Mutating a nanobody against a Branchiostoma glutathione transferase

The target was a glutathione transferase from Branchiostoma.

Target sequence: MAPKYKLTYFDVRARAEPTRLLFAAAGVEYEDVRVQRQDWEALKPTTPMGQLPLLEVDGVTLCQSMSIARFVARETGMDGMTRLERAQADAFVDELEELVPKLAGLLVFTTDETEKEEKAKALDKMIAEKLGRCEKLSGSEGHLVGNSLLWCDLVFYNIAYNIEELYKAGTLQSYPKLAKVYDTVKANPRIAKWVAERPAGQFNI

Starting nanobody, numbered sequentially like the target: EVQLVESGGGLVQAGESLRLSCAASGSISIYLEVGWYRQPPGKQREGVAAIYPFGQIKYAESVKGRFAISKANAKNTVYLQMNSLRPEDTAVYYCKVWGRMQNYWGQGTQVTVSS

A model of the two together, with the target as the first chain:
């Protein structure tokens, strides 16, 4: 009997989207619960850490977006093909995820135009450093690690999608191996279907 | 790159209502901030209403309670409902969106409120 997964988050991509991409890539059915703002205050005290996302599976509630994503990656065979590949995939995820709060801080939580410019300068430097490092370490044939689609590729795809669509289009042109990873994920039929059909959400991040 | 076209302006008497529309040439869901600005005769452009991420809406003090901003992503359109109009609301009204680190402006629509 396949486990029944219920993912609960706000009506946005954000911290839940890596897990949604994993389910899509694996062709695994799950319940995609999107909490409305008026419902969150009542729900919050019932959550183990006062935060979303949550994954309910086999009567257990899991917390923390990247712990959830890593768990689902293991459940679907996308965490790494060997113990060393798993460690390498984790390192890519850890490196890239440092960009997420900086992107959100600028794009979502900053309204002052001068502050946006200052944060953009810092973010540009961080993107160049992290993508430069990832480019050097990435495989050249469309995967960050090994020869199979792994969760680090989906985490990368999700972050790069936000950079290209919401921040600065053309950023990947400077990183040919990473661009090939991006294109490989984008061309995956299950990912392409999900991206085309996923809800627009309350706002686009 | 996005084109914004305002409509719904015109001449009205004080106390009447108008609804402005701003049609975007592409998806407005990729823009994280949408708003309305106005330029009264002989004055600098000023903010009127804006929608920010997380559904935060801000209004200029002079229009609170009278104006309402909204958007319809499915129609790629931003709206400004203007009720209880006053002669002081006379201005060219501009739609603006912000995304990809850029502001994009419409060409404006004239609203004239006679006493």

All structures and binding outcomes here are predictions from modelled complexes, not measurements.

The first design, P53A+W98F, was computed to be strongly unfavorable. Pro53 in CDR2 had rested against the target's Val108 and Phe203, and Trp98 in CDR3 against its Leu107 and Lys116. Both replacements offered less nonpolar surface, and no reliable complex emerged. The starting nanobody remained the current lead.

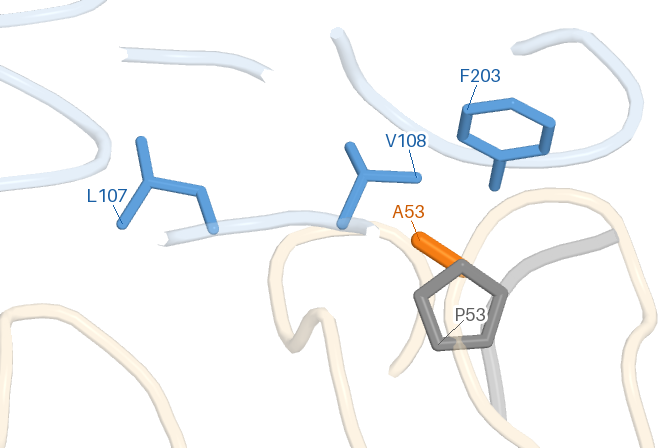
P53A near target Leu107, Val108 and Phe203, with the old side chain gray, the new one orange and target residues blue. Dashes in these pictures mark polar contacts in a single prediction; the text goes by what most predictions agree on, which may be fewer bonds.

I30L+F54A was expected to hurt badly. Ile30 in CDR1 had only grazed the target, whereas Phe54 in CDR2 had covered its hydrophobic Val108, Phe109 and Phe203. Losing that ring was the likelier cause, though the binding mode was too uncertain to tell.

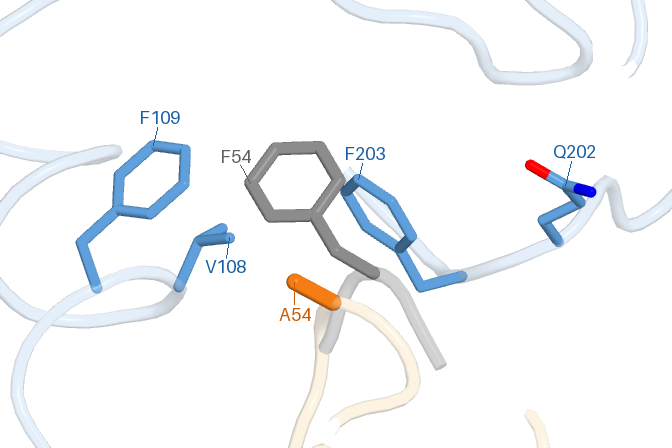
F54A beside target Val108, Phe109 and Phe203.

With E33Y+G55R, the modelled interface deteriorated sharply. Glu33 in CDR1 had formed a salt bridge with target Lys116, which neutral tyrosine could not replace. Gly55 in CDR2 had made no lasting contact, and without a dependable model the arginine's role was unclear.

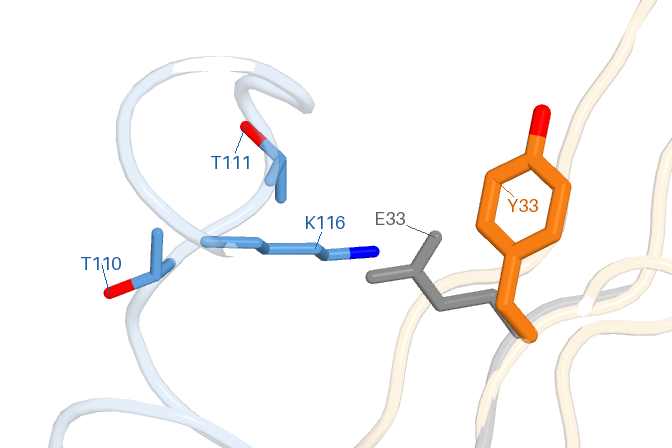
E33Y laid onto the earlier design's pose, near target Thr110, Thr111 and Lys116.

I30L+G99R was computed to be favorable and became the current lead. In CDR3, where Gly99 had made no stable contact, Arg99 formed a salt bridge with target Glu165 and hydrogen-bonded to its backbone. Neighboring Arg100 gave up a backbone bond to target Leu166 but gained contacts with Tyr167 and the Glu164 backbone. Leu30 merely brushed target Asn204, so added positive charge beside an acidic patch seemed the likelier explanation.

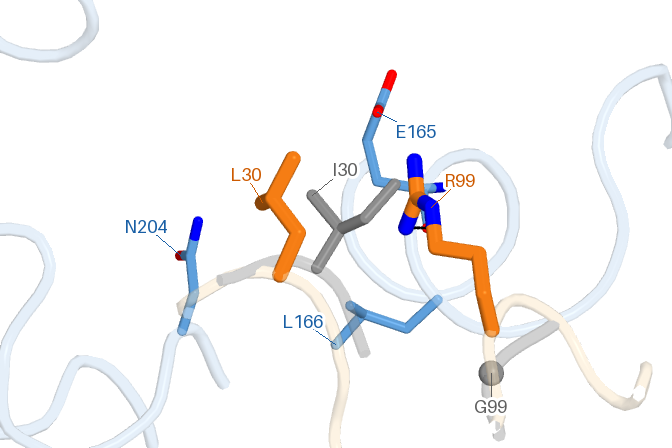
I30L+G99R with target Glu165, Leu166 and Asn204.

Y52F+R100D was expected to hurt severely. Arg100 had paired with target Glu165 while lying along Leu166, Tyr167 and Ala169. Aspartate was shorter and oppositely charged, probably a poor match for that acidic site. In CDR2, residue 52 had leaned on target Thr111 and now lost its hydroxyl. The variant could not be placed reliably.

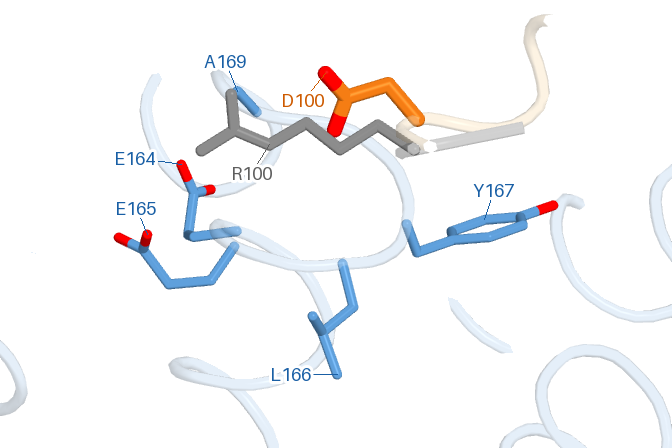
R100D near target Glu164, Glu165, Leu166 and Tyr167.

The modelled interface improved with P53A+G55F, which became the current lead. Gly55 had scarcely reached target Phe203, but the new ring settled against Arg37, Gln202 and Phe203, plausibly burying more surface. Ala53 kept contact with target Val108. The nanobody's framework Lys71 also engaged target Phe203 and the Gln202 backbone, while its Ser29 formed a backbone-to-backbone hydrogen bond with target Asn204.

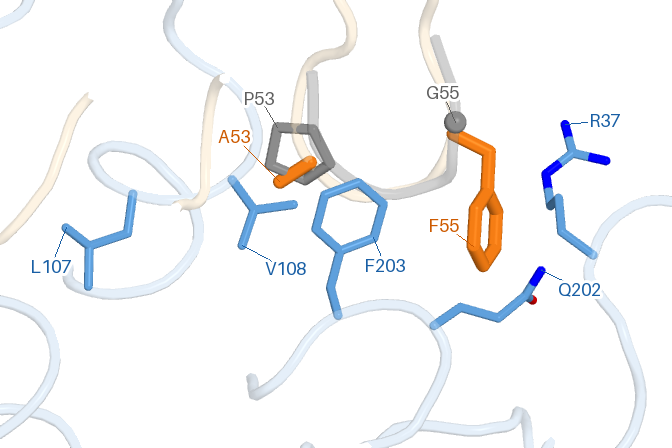
P53A+G55F among target Arg37, Val108, Gln202 and Phe203.

E33W+W98Y was computed to be highly unfavorable. Trp33 touched target Thr110, Thr111 and Lys116 but could not form the salt bridge, and the smaller Tyr98 kept target Lys116 while losing Leu107. The new aromatic contacts apparently did not make up for those losses.

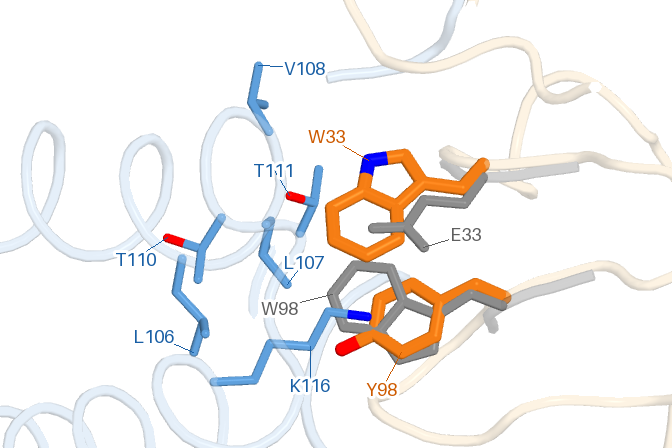
E33W+W98Y near target Leu107, Thr110, Thr111 and Lys116.

Y31W+E33Y, both in CDR1, was also expected to hurt greatly. Trp31, like the tyrosine before it, only skimmed target Phe203, and Tyr33 made no lasting contact. The nanobody's Lys96 gained a salt bridge with target Glu113, but those from Glu33 to target Lys116 and from Arg99 to target Glu165 disappeared. Although Glu33 sat near the like-charged target Glu113, its pairing with the lysine seemed worth keeping.

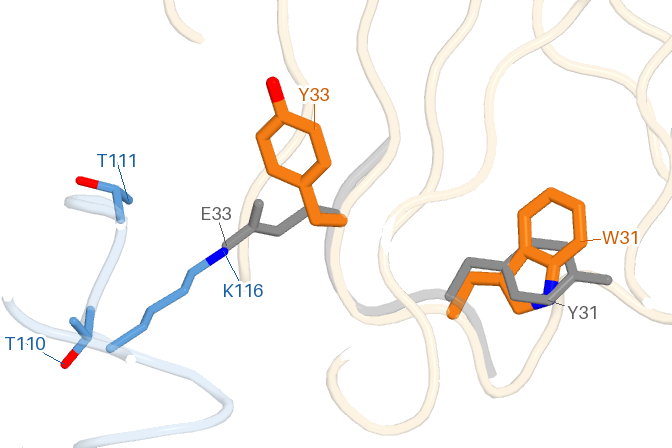
E33Y+Y31W with target Thr110, Thr111 and Lys116.

F54G+K58N, both in CDR2, was computed to be favorable and became the current lead. By now Phe54 had shifted from its original patch to target Phe10 and Arg37. Gly54 instead made a backbone-to-backbone hydrogen bond with target Val108, and the nanobody's Ser29 gained contact with target Phe203. Residue 58 lost only a faint touch on target Thr111. With Phe55 present, the ring at 54 may have become dispensable, and glycine may have let the loop approach more closely.

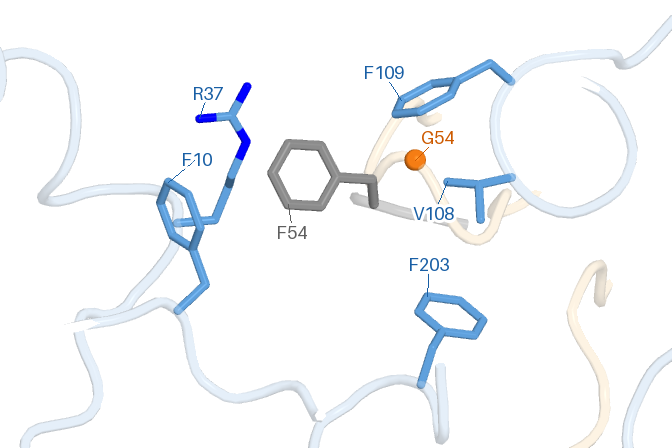
F54G near target Phe10, Arg37, Val108 and Phe203.

Y52L+G54R was expected to hurt. Leu52 hardly reached target Thr111, which the tyrosine had covered. Arg54 lay against target Val108 and Phe109, but the backbone bond was gone, suggesting that this loop now gained more from a close backbone fit than from a long side chain.

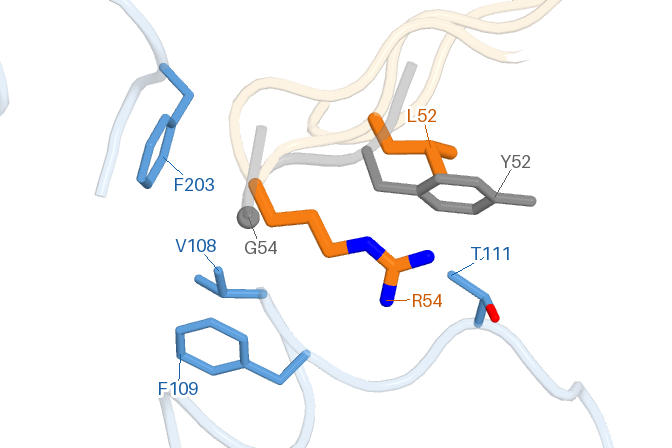
G54R+Y52L beside target Val108, Phe109 and Thr111.

Under A53P+F55D, the modelled interface deteriorated. Pro53 touched target Val108 and Phe203 just as Ala53 had by this stage. Asp55 only grazed target Arg37 and Gln202 and formed no salt bridge, so a complementary charge did not appear to substitute for the ring's broad surface.

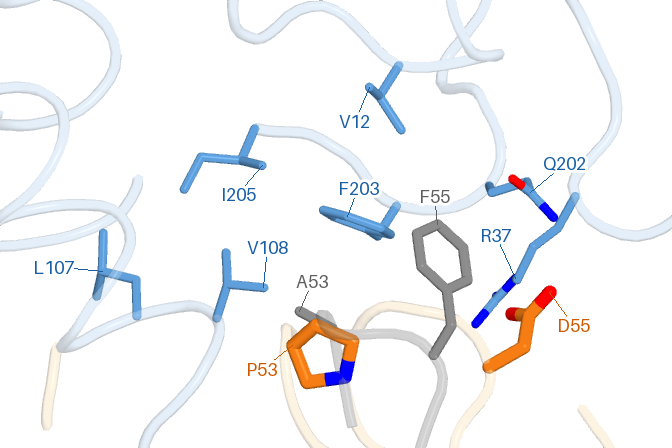
A53P+F55D near target Arg37, Val108, Gln202 and Phe203.

S29T+R99H was computed to be roughly neutral, and the current lead stayed. In CDR1, Thr29 kept the backbone bond to target Asn204 and extended its contacts to Ala200. His99 lost the hydrogen bond to target Glu165, which by then was Arg99's remaining contact. A gain may have offset a loss, or neither mattered much.

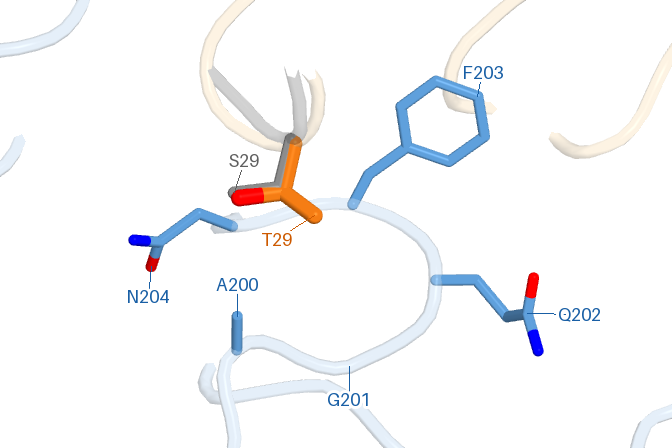
S29T beside target Ala200, Phe203 and Asn204.

I51V+W98E was expected to hurt substantially. In CDR2, the shorter Val51 no longer reached target Phe203. Glu98 formed a salt bridge with target Lys116, but abandoned Leu107 and sat close to the negative Glu113. A new ion pair was probably poor payment for lost hydrophobic contact and added repulsion.

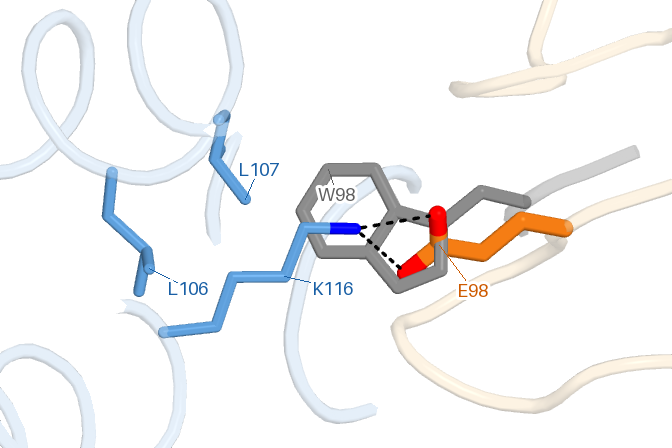
W98E near target Leu106, Leu107 and Lys116.

F55W+M101G was computed to be very unfavorable, leaving no trustworthy complex. Met101 in CDR3 had nestled against target Leu106 and Tyr167, and glycine removed that flexible nonpolar side chain entirely. Tryptophan may also have fitted poorly against target Arg37 and Gln202, but the two effects could not be separated.

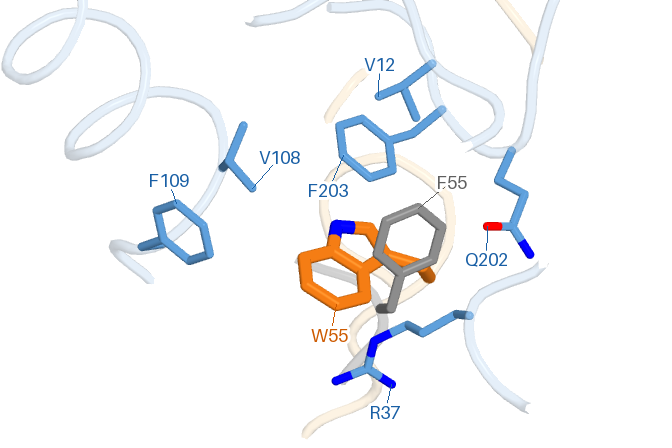
F55W among target Arg37, Gln202 and Phe203.

The modelled interface deteriorated with L30I+A53P, which restored two starting residues. Ile30 met target Asn204 more lightly than leucine had, while Pro53 kept alanine's partners. As with A53P+F55D, the nanobody's Ser29 lost its contact with target Phe203 and its backbone-to-backbone bond with Asn204, and Leu32 left target Leu166. The shared losses hinted that rigid proline altered how neighboring CDR1 was seated.

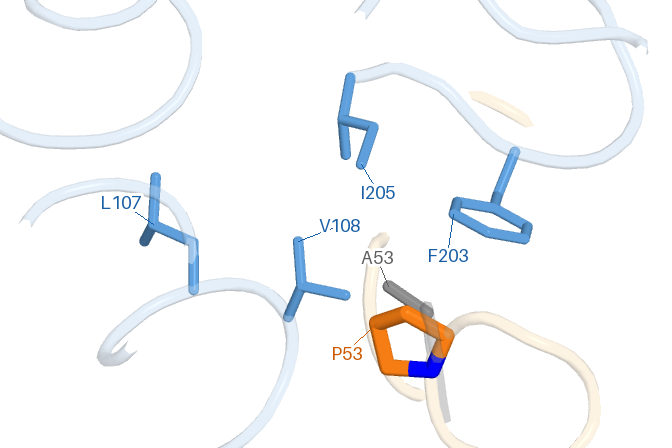
A53P beside target Leu107, Val108 and Phe203.

L32R+R100N was expected to hurt heavily, and its binding mode was unresolved. Leu32 in CDR1 had sat among the target's Leu107, Leu166 and Ile205, a greasy setting ill suited to a charge. Asn100 lacked both the reach and the positive charge with which arginine had engaged target Glu165. Either change could have been responsible.

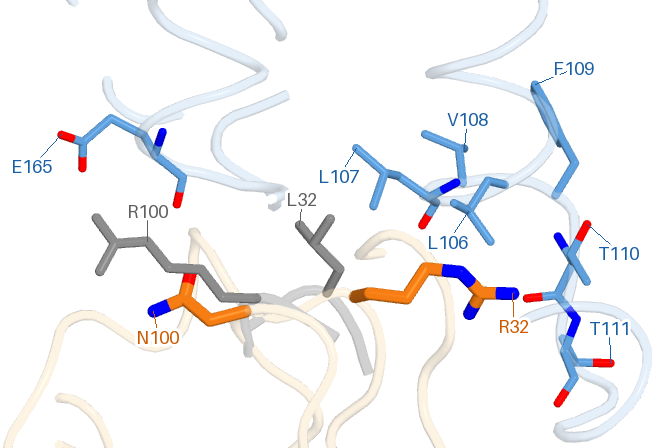
L32R+R100N laid onto the earlier design's pose, near target Leu106, Leu107 and Glu165.

S29N+A53N was computed to be markedly unfavorable. Asn29 lost its hold on target Phe203 and Asn204. Asn53 hydrogen-bonded to the target's Asn204 backbone but left Val108, and the nanobody's Leu30, Leu32 and Ile51 also lost contacts. The larger polar side chains seemed to disturb a close fit around the target's C-terminal tail.

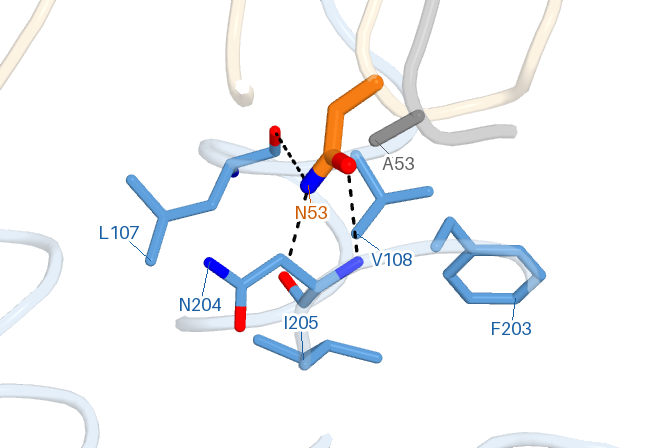
A53N near target Val108, Phe203 and Asn204.

With A53P+F55G, the modelled interface deteriorated greatly. Pro53 still touched target Val108 and Phe203, but Gly55 left Arg37 and Gln202 uncovered, and the nanobody's Ser29 and Ile51 slipped away from target Phe203. This fell further than A53P+F55D, which differed only at 55, suggesting that side-chain surface there mattered, especially with the ring at 54 already gone.

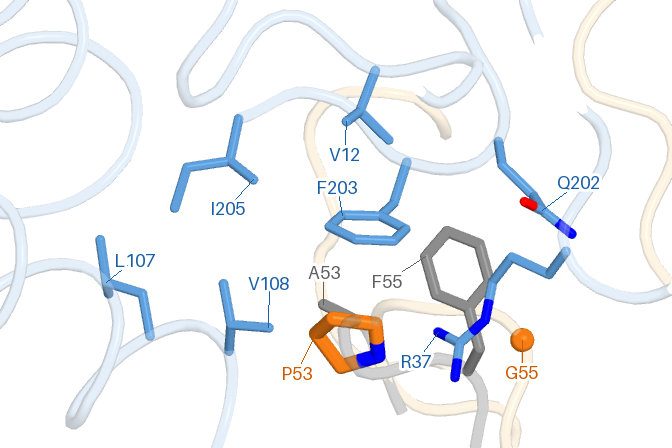
A53P+F55G near target Arg37, Val108, Gln202 and Phe203.

The best design overall carried I30L+P53A+F54G+G55F+K58N+G99R. It was predicted to bind far better than the starting nanobody, with a confidently modelled interface.

Final sequence: EVQLVESGGGLVQAGESLRLSCAASGSISLYLEVGWYRQPPGKQREGVAAIYAGFQINYAESVKGRFAISKANAKNTVYLQMNSLRPEDTAVYYCKVWRRMQNYWGQGTQVTVSS

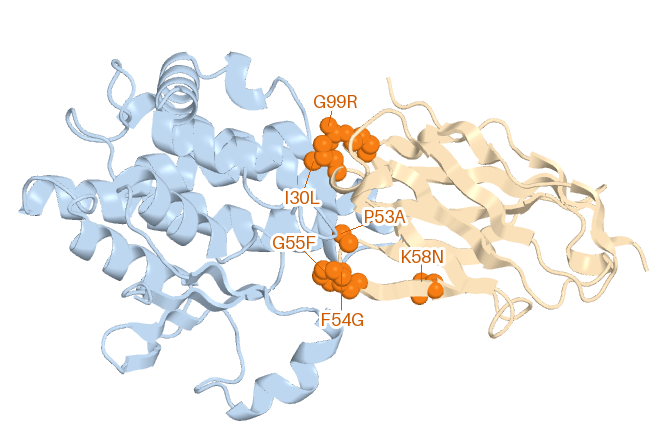
The final complex, with the target pale blue, the nanobody pale orange and side chains that differ from the start as orange spheres.

Because mutations came in pairs, preferences at single positions remained inferences. The predictions favored nonpolar cover for the target's hydrophobic surface: nanobody Leu32 and Trp98 on target Leu107, Met101 on target Leu106 and Tyr167, and Ile51 on target Phe203. In CDR2, they favored Tyr52 against target Thr111, a small Ala53, Gly54 bonding through its backbone to target Val108, and Phe55 against target Arg37 and Gln202. The target's tail was held by Leu30, a small residue at 29, and framework Lys71 and Asn73, which hydrogen-bonded to its backbone.

The predictions also favored matched charges, with nanobody Glu33 facing target Lys116 and Arg100 facing target Glu165, supported by the apparently more replaceable Arg99. They disfavored designs that removed those salt bridges, put charge at 32 or 98, shrank 98 or 101, returned proline to 53, or left both 54 and 55 without an aromatic ring.